# Design review: a nanobody against the Lon protease 2 proteolytic domain

Target, the proteolytic domain of Lon protease 2 from Hydrogenovibrio crunogenus: NQQMGTVTGLAWTSMGGATLTIEASRVHTLNRGFKLSGQLGDVMQESASIAYSYIASNLDKYKADPEFFDKAFVHLHVPDGATPKDGPSAGVTMATALLSLARNEAIKKPLAMTGELSLTGQVLPVGGIREKVIAARRVGIKELILPDENRKDYDELPDYLKEGMTLHFAKHFDDVAKLTFHI

Starting nanobody (VHH): EVQLLESGGGEVQPGGSLRLSCAASGFTFSKYFMSWYRQAPGKQREWVSTIGKRWFKQYAESVKGRFTISRDNAKNTLYLQMSSLRAEDTAVYYCAKAKTFIIAVDDSDISWGQGTLVTVKP

Predicted complex (target, then binder):
């Protein structure tokens, strides 16, 4: 069971595919703030800032308190694996974690996702689909959200890797929000 | 030693414009997130805008559309172009740097400048 503000992402590292548990937490409500941690490279830090900006600008659209970030200090932690993390593919995952926190609503099923997020909410294609699917399967996650433009990458996988999987392909973060929070 | 020296503050009429500058030294400017904050008399310091190491820019809702953040990495200088100024923009404006993306009124990961005063006359 996932906690509020917690979302499982898929990563591709030098050690192969892995799952990441992205954690967003409201530290206090004394003032607005945001802190990012987890040994992140420059590209991933920019992706986190994009995710923060996108969700903060769209709280009303996703039926969250439009003043949530004005009143909250939020900590976004990307877990401390052995391998330093970089790249944009956790952007959708970080945005989903922030939205989960702002909506006070956990994702109640085993679901993982990957995708780059643009400032306008587009879900952009990523690399490492094979390794990411293998990593999800290894931990028993059978339901995935992937970028729509990665459909061919998934379709080209051997049948044994696709057995039992439920795939959702997203073009925009609206698709992700609908799948995860039914909005 | 890290130094952030703000300039460009002053008095303006409502609707006017100012350009703030922050001269940076003592660190590799291009490797840091840079931000502007402001503090009105009697109020808590508040975040205004952040510019990333490469392409990211974000603004507080109260200044979006009126303020533009920019940086010149060759000159180690951060800028804030302010237009359509209002009385509520009166504040001391602070330049800030951090190695990671962070928005906070005070944190050990943030280094601060001395501030420059902007006064928008009623």
């Amino acid at each position: 069971n996932q906690q509020m503000g917690t979302v499982t992402g898929l990563a591709w590292t030098s050690m192969g595919g892995a799952t990441l548990t992205i954690e967003a937490s409201r530290v206090h409500t004394l003032n607005r703030g945001f802190k990012l941690s987890g040994q992140l490279g420059d590209v991933m830090q920019e992706s986190a800032s994009i995710a923060y900006s996108y969700i903060a600008s769209n709280l009303d659209k996703y039926k969250a308190d439009p003043e949530f970030f004005d009143k909250a200090f939020v900590h976004l932690h990307v877990p401390d694996g052995a391998t330093p993390k970089d790249g944009p593919s956790a952007g959708v995952t970080m945005a989903t974690a922030l939205l989960s926190l702002a909506r006070n609503e956990a994702i109640k099923k085993p679901l993982a996702m990957t995708g780059e997020l643009s400032l306008t909410g587009q879900v952009l294609p990523v690399g490492g689909i094979r390794e990411k699917v293998i990593a999800a399967r290894r931990v028993g996650i059978k339901e995935l959200i992937l970028p729509d433009e990665n459909r061919k990458d998934y379709d080209e996988l051997p049948d044994y890797l696709k057995e039992g999987m439920t795939l959702h392909f997203a073009k925009h973060f609206d698709d992700v929000a609908k799948l995860t929070f039914h909005i | 030693e890290v130094q952030l020296l703000e300039s460009g503050g002053g008095e303006v009429q409502p609707g006017g414009s100012l350009r703030l500058s922050c001269a940076a030294s003592g660190f590799t400017f291009s490797k840091y997130f840079m931000s502007w904050y402001r503090q009105a008399p009697g109020k808590q310091r508040e975040w205004v805008s952040t510019i990333g190491k490469r392409w990211f820019k974000q603004y507080a809702e109260s200044v979006k559309g009126r303020f533009t953040i920019s940086r010149d990495n060759a000159k180690n200088t951060l800028y804030l172009q302010m237009s359509s100024l209002r009385a509520e923009d009166t504040a001391v404006y602070y330049c800030a740097k951090a190695k990671t993306f962070i928005i906070a009124v005070d944190d050990s990961d943030i280094s601060w400048g001395q501030g420059t005063l902007v006064t928008v006359k009623p």

The site combines a helical stretch of the target, from Asp42 to Ser57, with the neighbouring strand from Gly33 to Leu36. Phe73 and the loop from Leu30 to Arg32 border it. In the starting design, the binder's CDR1 and CDR2 face the helix, while CDR3 reaches from the helix onto the strand. Residues are numbered sequentially along each chain, not by an antibody scheme.

All structures and binding effects described here are computed predictions, and none has been measured. Each step is made on, and compared with, the best design so far, called the template.

## CDR1 and the helix face

Step 1 is K31D+F33W. In CDR1, Lys31 has no stable contact with the target, and Phe33 rests against target Gln45 and Glu46. Predicted affinity rises sharply, and the variant becomes the template. Asp31 stays clear of the target, while Trp33 keeps the old packing, reaches Ser49 and hydrogen-bonds to Gln45. Binder Arg54 also gains a salt bridge to Glu46 and Phe101 a backbone hydrogen bond to Gln45, although Lys53 loses its bond to Glu46. The larger indole with its NH donor is the likely contributor, but the two changes are not tested separately.

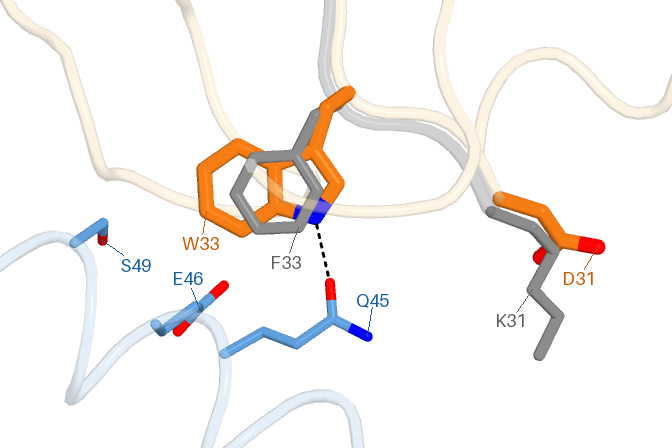
F33W and K31D with target Gln45, Glu46 and Ser49, showing old side chains in gray, new ones in orange and target residues in blue. These views use one predicted model apiece and draw its polar contacts as dashes; only those that persist from model to model count as bonds in the text.

## The rim of the site

Step 2, D109E, lengthens a CDR3 aspartate that forms a salt bridge with target Lys35. The change is predicted to be neutral, and the template stays. Glu109 only grazes Lys35, so this bridge seems dispensable, perhaps because binder Asp107 pairs with the same lysine.

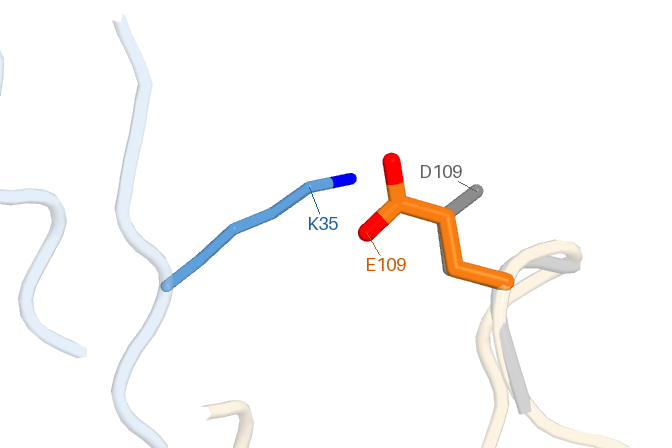
D109E beside target Lys35.

Step 3, Q58G, removes a CDR2 side chain that lies against target Tyr52 and Ser53. The variant comes out slightly ahead in the prediction and is carried forward. Gly58 makes no lasting contact, but binder Phe101 now reaches target Ala48, and Val105 meets Asn31. Removing the glutamine may let CDR3 settle a little closer.

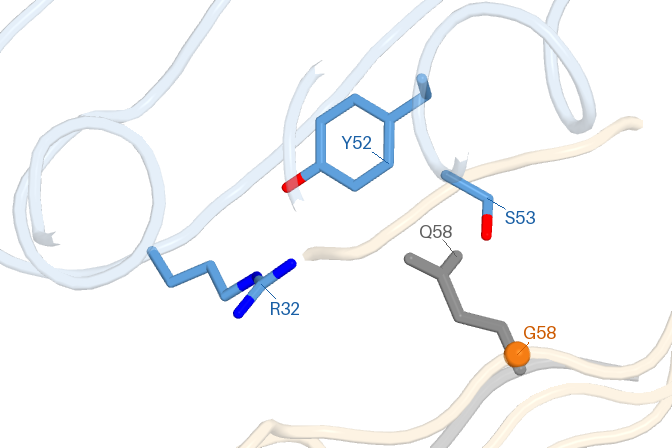
Q58G with target Arg32, Tyr52 and Ser53.

Step 4 is K99R, at a CDR3 lysine that just brushes target Gln45. Predicted affinity is essentially unchanged, and Lys99 is kept. Arginine makes the same marginal contact. The Ala48 and Asn31 contacts from step 3 disappear, which suggests that they are worth little in themselves.

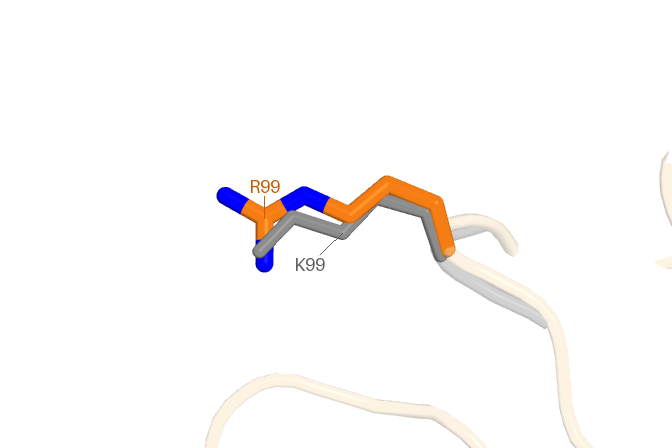
K99R, with no target residue near enough to draw.

## CDR2 and CDR3 along the helix

Step 5, R54V+F56S, alters CDR2. In this template Arg54 lightly touches target Val43 and Glu46, and Phe56 covers Ser49, Ile50 and Ser53. The pair is predicted to impair binding severely and is dropped. The binder adopts a different pose, with Val54 against Asp42, Val43 and Glu46 and both new residues hydrogen-bonded to Glu46. These bonds probably cannot replace an aromatic ring lying across the helix, though the valine may share the blame.

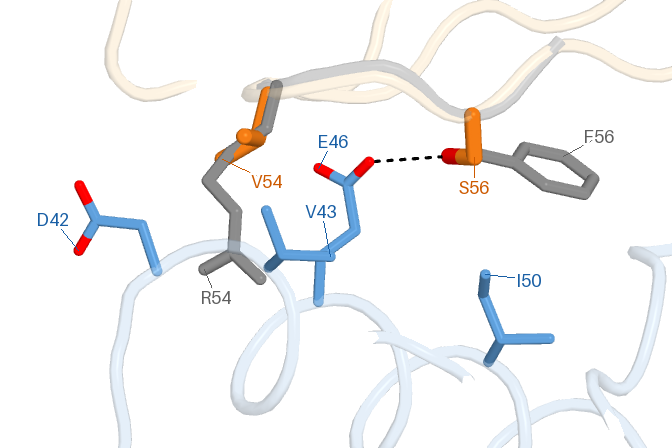
F56S and R54V with target Asp42, Val43, Glu46 and Ile50, the old binder overlaid on the new pose.

Step 6, T100L, replaces the CDR3 threonine that sits against target Gln45. Predicted affinity falls steeply, and Thr100 stays. No reliable binding pose emerges, so there are no new contacts to interpret. A short, polar, beta-branched residue may suit the loop here better than leucine does.

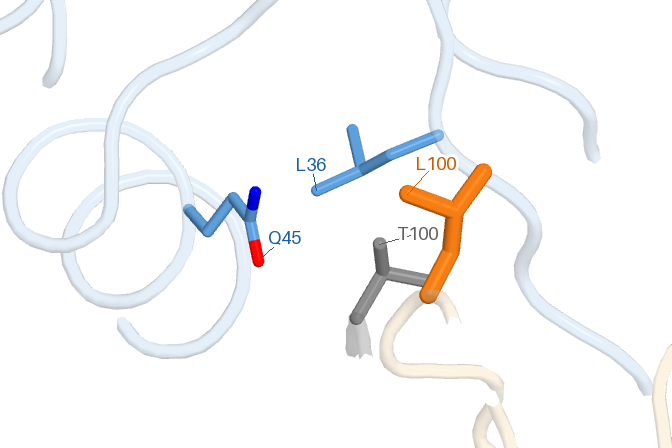
T100L with target Leu36 and Gln45.

Step 7 is W33F+F101P+D107S. Binder Trp33 contacts target Gln45, Glu46 and Ser49, and Asp107 pairs with Lys35. Binder Phe101 lies between strand and helix, among Phe34, Leu36, Ala48, Ser49 and Tyr52. The variant comes out far behind in the prediction and is set aside. In its altered pose, Phe33 loses Gln45, Ser107 is disengaged, and Pro101 meets target Ser49, Ile50, Ser53 and Leu119. Proline probably cannot span strand and helix as the phenyl ring does, but its share of the loss is unknown.

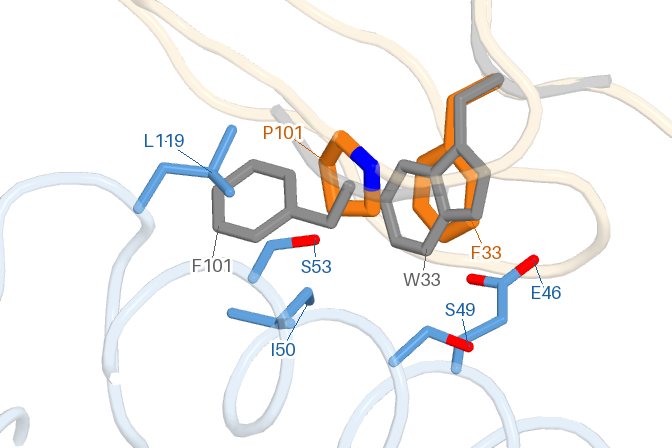
F101P and W33F with target Glu46, Ser49, Ile50, Ser53 and Leu119, the old binder overlaid on the new pose.

Step 8, W33Y+K99L+F101H, again replaces Trp33 on the helix and Phe101 between helix and strand, along with Lys99 at the fringe of target Gln45. The combination is predicted to be strongly deleterious, and the template stands. The binder cannot be placed with confidence. Both ring positions remain aromatic, so ring size and polarity may matter, although Leu99 could also contribute.

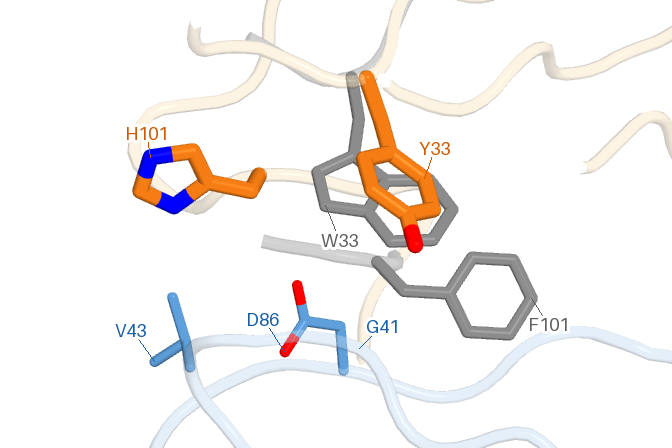
F101H and W33Y with target Gly41, Val43 and Asp86, the old binder overlaid on the new pose.

## CDR2 around target Glu46

Step 9 is K53P+W55T+D109E. In CDR2, Lys53 forms a salt bridge with target Asp42 and Trp55 leans on Ile50, while in CDR3 Asp109 pairs with Lys35. The changes are predicted to improve binding, and all three enter the template. Pro53 has no steady partner and Glu109 barely reaches Lys35, but Thr55 hydrogen-bonds to target Glu46 through both backbone and side chain. Binder Phe56 adds packing and a backbone bond to that glutamate, and Arg54 now lies against Asp42. Since D109E alone is neutral, the gain probably comes from the CDR2 pair, which may shape the loop around the carboxylate.

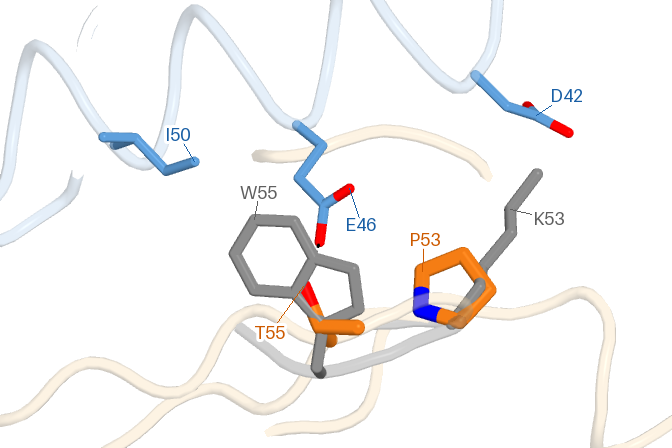
W55T and K53P with target Asp42, Glu46 and Ile50.

Step 10 is F56N+I103T. Binder Phe56 now spans target Glu46, Ser49, Ile50 and Ser53. Ile103 in CDR3 touches Gly33, Phe34 and Tyr52, and its main chain hydrogen-bonds to that of Phe34. Predicted affinity falls a long way, and neither change is kept. The model finds no dependable pose, plausibly because both loops trade hydrophobic surface for smaller polar groups.

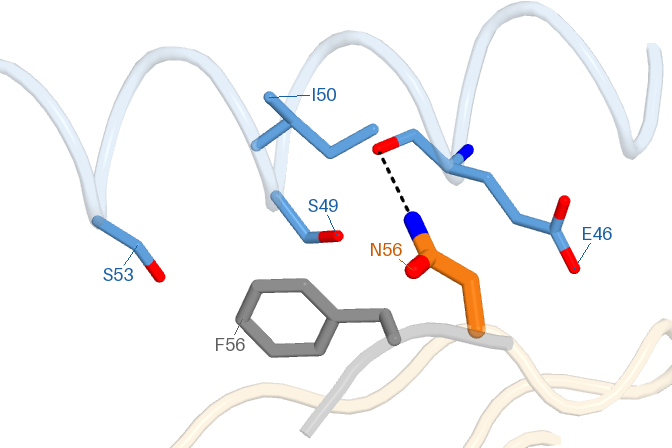
F56N with target Glu46, Ser49, Ile50 and Ser53.

Step 11, T55Y+V105T, replaces the threonine bonded to target Glu46 and a CDR3 valine that skims Asn31. The variant comes out about level in the prediction, leaving the template as it is. Tyr55 keeps the backbone bond and exchanges the side-chain bond for packing against Glu46 and Ile50. Thr105 remains marginal, binder Glu109 bridges to Lys35, and Arg54 leaves Asp42. These shifts may cancel, and position 55 appears to accept quite different side chains.

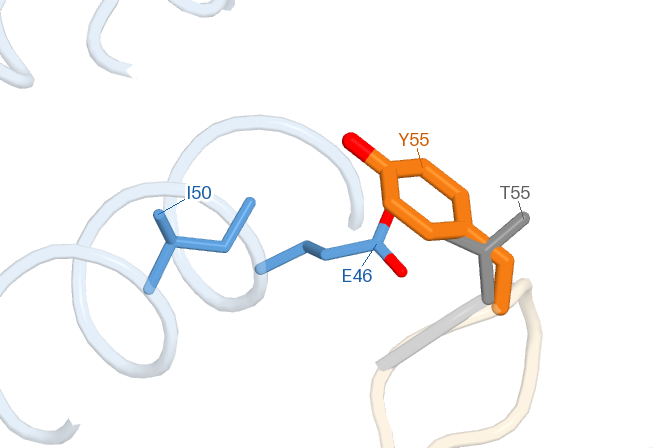
T55Y beside target Glu46 and Ile50.

## CDR3 along the target strand

Step 12, I102S, changes the CDR3 isoleucine that lies along target Lys35. This single change is predicted to impair binding greatly and is not retained. Ser102 hydrogen-bonds to the backbone of target Phe34, but binder Phe56 loses its packing against Glu46, Ile50 and Ser53. Isoleucine likely covers the aliphatic part of the lysine and helps hold the binder at an angle that also seats CDR2.

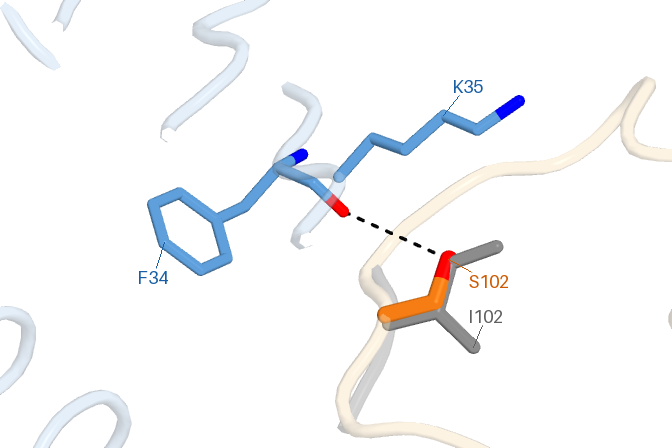
I102S with target Phe34 and Lys35.

Step 13 is P53K+A104G. Binder Pro53 has no persistent contact, and Ala104 touches target Phe73. Predicted affinity falls, so the template is unchanged. Lys53 recovers the salt bridge to Asp42, while Gly104 leaves Phe73 and only brushes Arg32. Binder Trp33 loses its hydrogen bond to Gln45, Arg54 its packing with Asp42, and Ile102 its packing with Lys35. Both changes add backbone freedom, which may loosen the loops more than the salt bridge can offset.

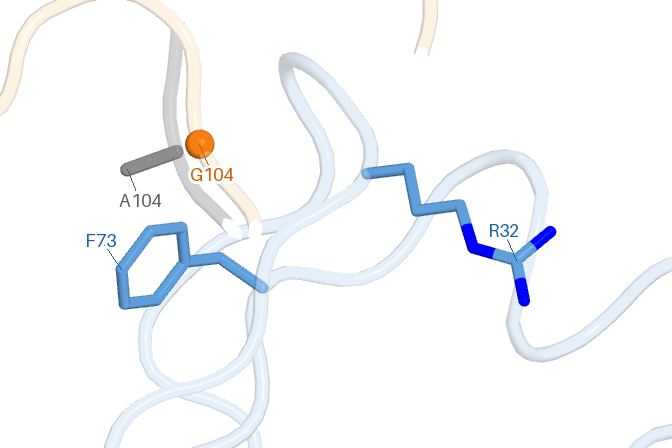
A104G with target Arg32 and Phe73.

## The three loops across helix and strand

Step 14, W33K, replaces the CDR1 indole that hydrogen-bonds to target Gln45 and covers Glu46 and Ser49. It comes out far behind in the prediction, and Trp33 stays. No well-defined complex is obtained. Despite the acidic target residues nearby, a flexible cation seems a poor substitute for a broad, flat ring.

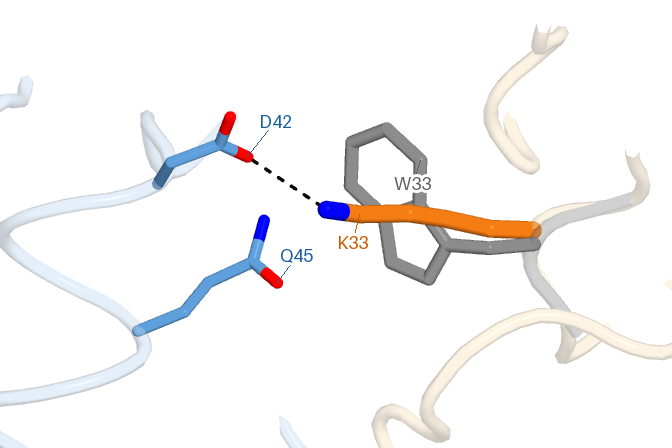
W33K with target Asp42 and Gln45, the old binder overlaid on the new pose.

Step 15 is R54Y+K99Y+I103V. Binder Arg54 lies over target Asp42 and Val43 and forms a salt bridge with Glu46. Lys99 hardly reaches Gln45, and Ile103 sits against Gly33, Phe34 and Tyr52. The set is predicted to be highly deleterious and is discarded. With the pose uncertain, losing a positive charge beside two target carboxylates is one possible cause, but neither CDR3 change can be excluded.

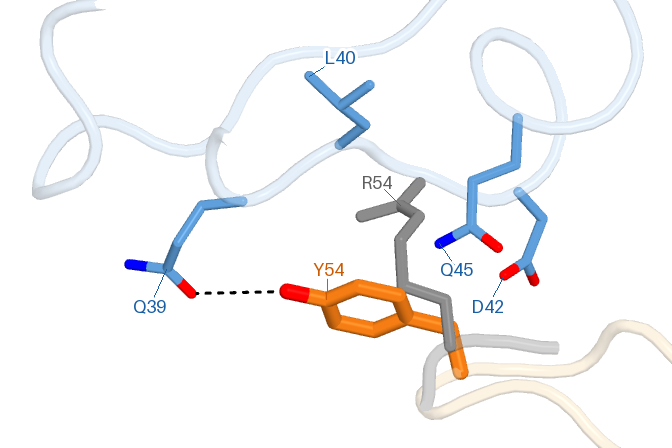
R54Y with target Gln39, Leu40, Asp42 and Gln45, the old binder overlaid on the new pose.

Step 16, F56A, removes the CDR2 ring from target Glu46, Ser49, Ile50 and Ser53. Predicted affinity falls sharply, and the template keeps Phe56. The variant has no trustworthy pose. Alanine could still offer the backbone hydrogen bond, so this isolated change points to the ring's packing, in agreement with steps 5 and 10.

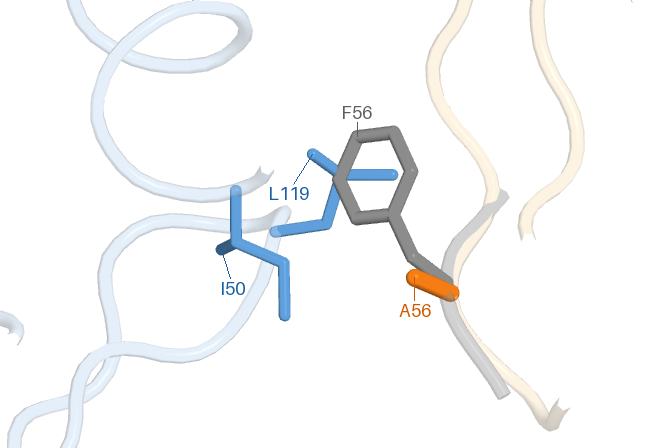
F56A with target Ile50 and Leu119, the old binder overlaid on the new pose.

Step 17, F101W+I103Y+V105N, is confined to CDR3. Phe101 and Ile103 both press against target Phe34 and Tyr52, and Val105 is at the edge of Asn31. Together the changes are predicted to impair binding heavily, and none is adopted. The binder's placement is unresolved. Two larger aromatics may overfill the space between strand and helix, although no single change is isolated.

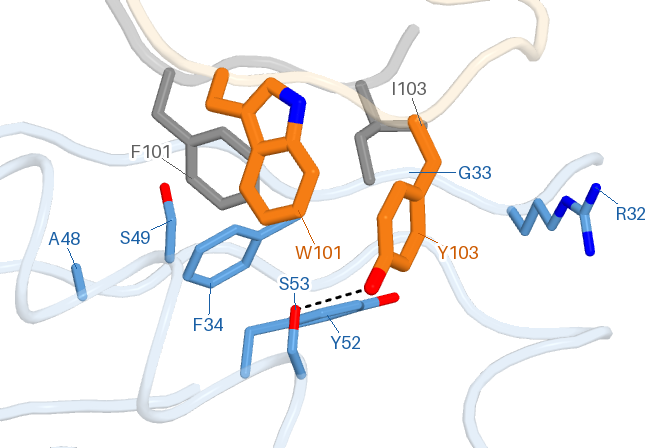
F101W and I103Y with target Arg32, Gly33, Phe34, Ala48, Ser49, Tyr52 and Ser53.

Step 18, T100Y, returns to the CDR3 threonine against target Gln45. The variant comes out behind in the prediction and is not carried forward. Tyr100 still contacts Gln45, and Val105 gains Asn31. However, binder Trp33 loses its hydrogen bond to Gln45, Arg54 its packing with Asp42, and Phe56 its packing with Glu46. Taken with T100L, this suggests that extra bulk here disturbs how the other loops sit on the helix.

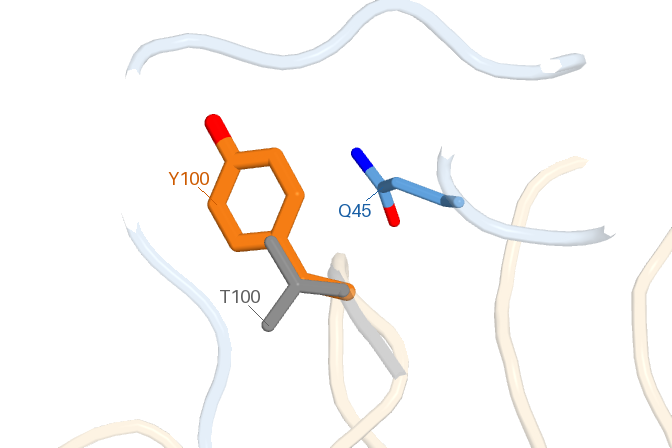
T100Y beside target Gln45.

Step 19, S108E, places a charge at a CDR3 position with no stable target contact. It is predicted to be neutral, and the template keeps Ser108. Glu108 also finds no partner, which probably explains the lack of effect.

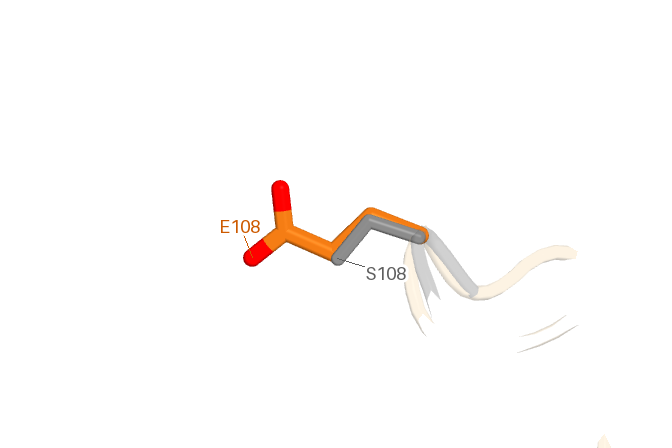
S108E, with no target residue within drawing range.

## The whole interface

The best design overall is the template from step 9, which carries K31D+F33W+K53P+W55T+Q58G+D109E relative to the start. It comes out far ahead of the starting design in the prediction, and its interface is modelled with confidence. Beyond the loops, framework residues Gln44 and Trp47 touch target Asn31 and Arg32, respectively, and Lys64 hydrogen-bonds to target Ser57.

Final nanobody: EVQLLESGGGEVQPGGSLRLSCAASGFTFSDYWMSWYRQAPGKQREWVSTIGPRTFKGYAESVKGRFTISRDNAKNTLYLQMSSLRAEDTAVYYCAKAKTFIIAVDDSEISWGQGTLVTVKP

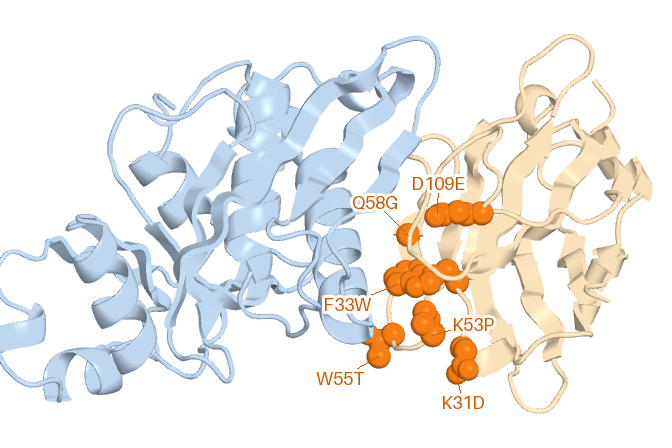
The final complex, with the target in pale blue, the binder in pale orange and side chains that differ from the start as orange spheres.

Along the target helix, the predictions favor two aromatic residues from the binder: tryptophan at 33, which combines packing with a hydrogen bond to Gln45, and phenylalanine at 56, across Ser49, Ile50 and Ser53. They also favor a CDR2 that surrounds target Glu46, with a salt bridge from Arg54 and backbone hydrogen bonds from positions 55 and 56. Pro53 with Thr55 supports this arrangement, and tyrosine at 55 appears tolerated.

Toward the strand, the predictions favor a compact Thr100 followed by a hydrophobic run in CDR3. Phe101 and Ile103 lie against target Phe34 and Tyr52, Ile102 along Lys35, and Ala104 against Phe73, while Asp107 supplies a counter-charge for Lys35. Single changes support the preferences at binder positions 33, 56, 100 and 102, whereas the others rest on modelled contacts and combined changes.

The rim is more permissive, with glycine slightly preferred at binder position 58 and little predicted effect from K99R, S108E or D109E. The changes to avoid, by these predictions, are lysine at 33, small or polar residues at 56, serine at 102, added bulk at 100, and combinations that replace Phe101 or Ile103. A new hydrogen bond or salt bridge is not by itself a sign of better predicted binding, especially when it comes at the cost of this central packing.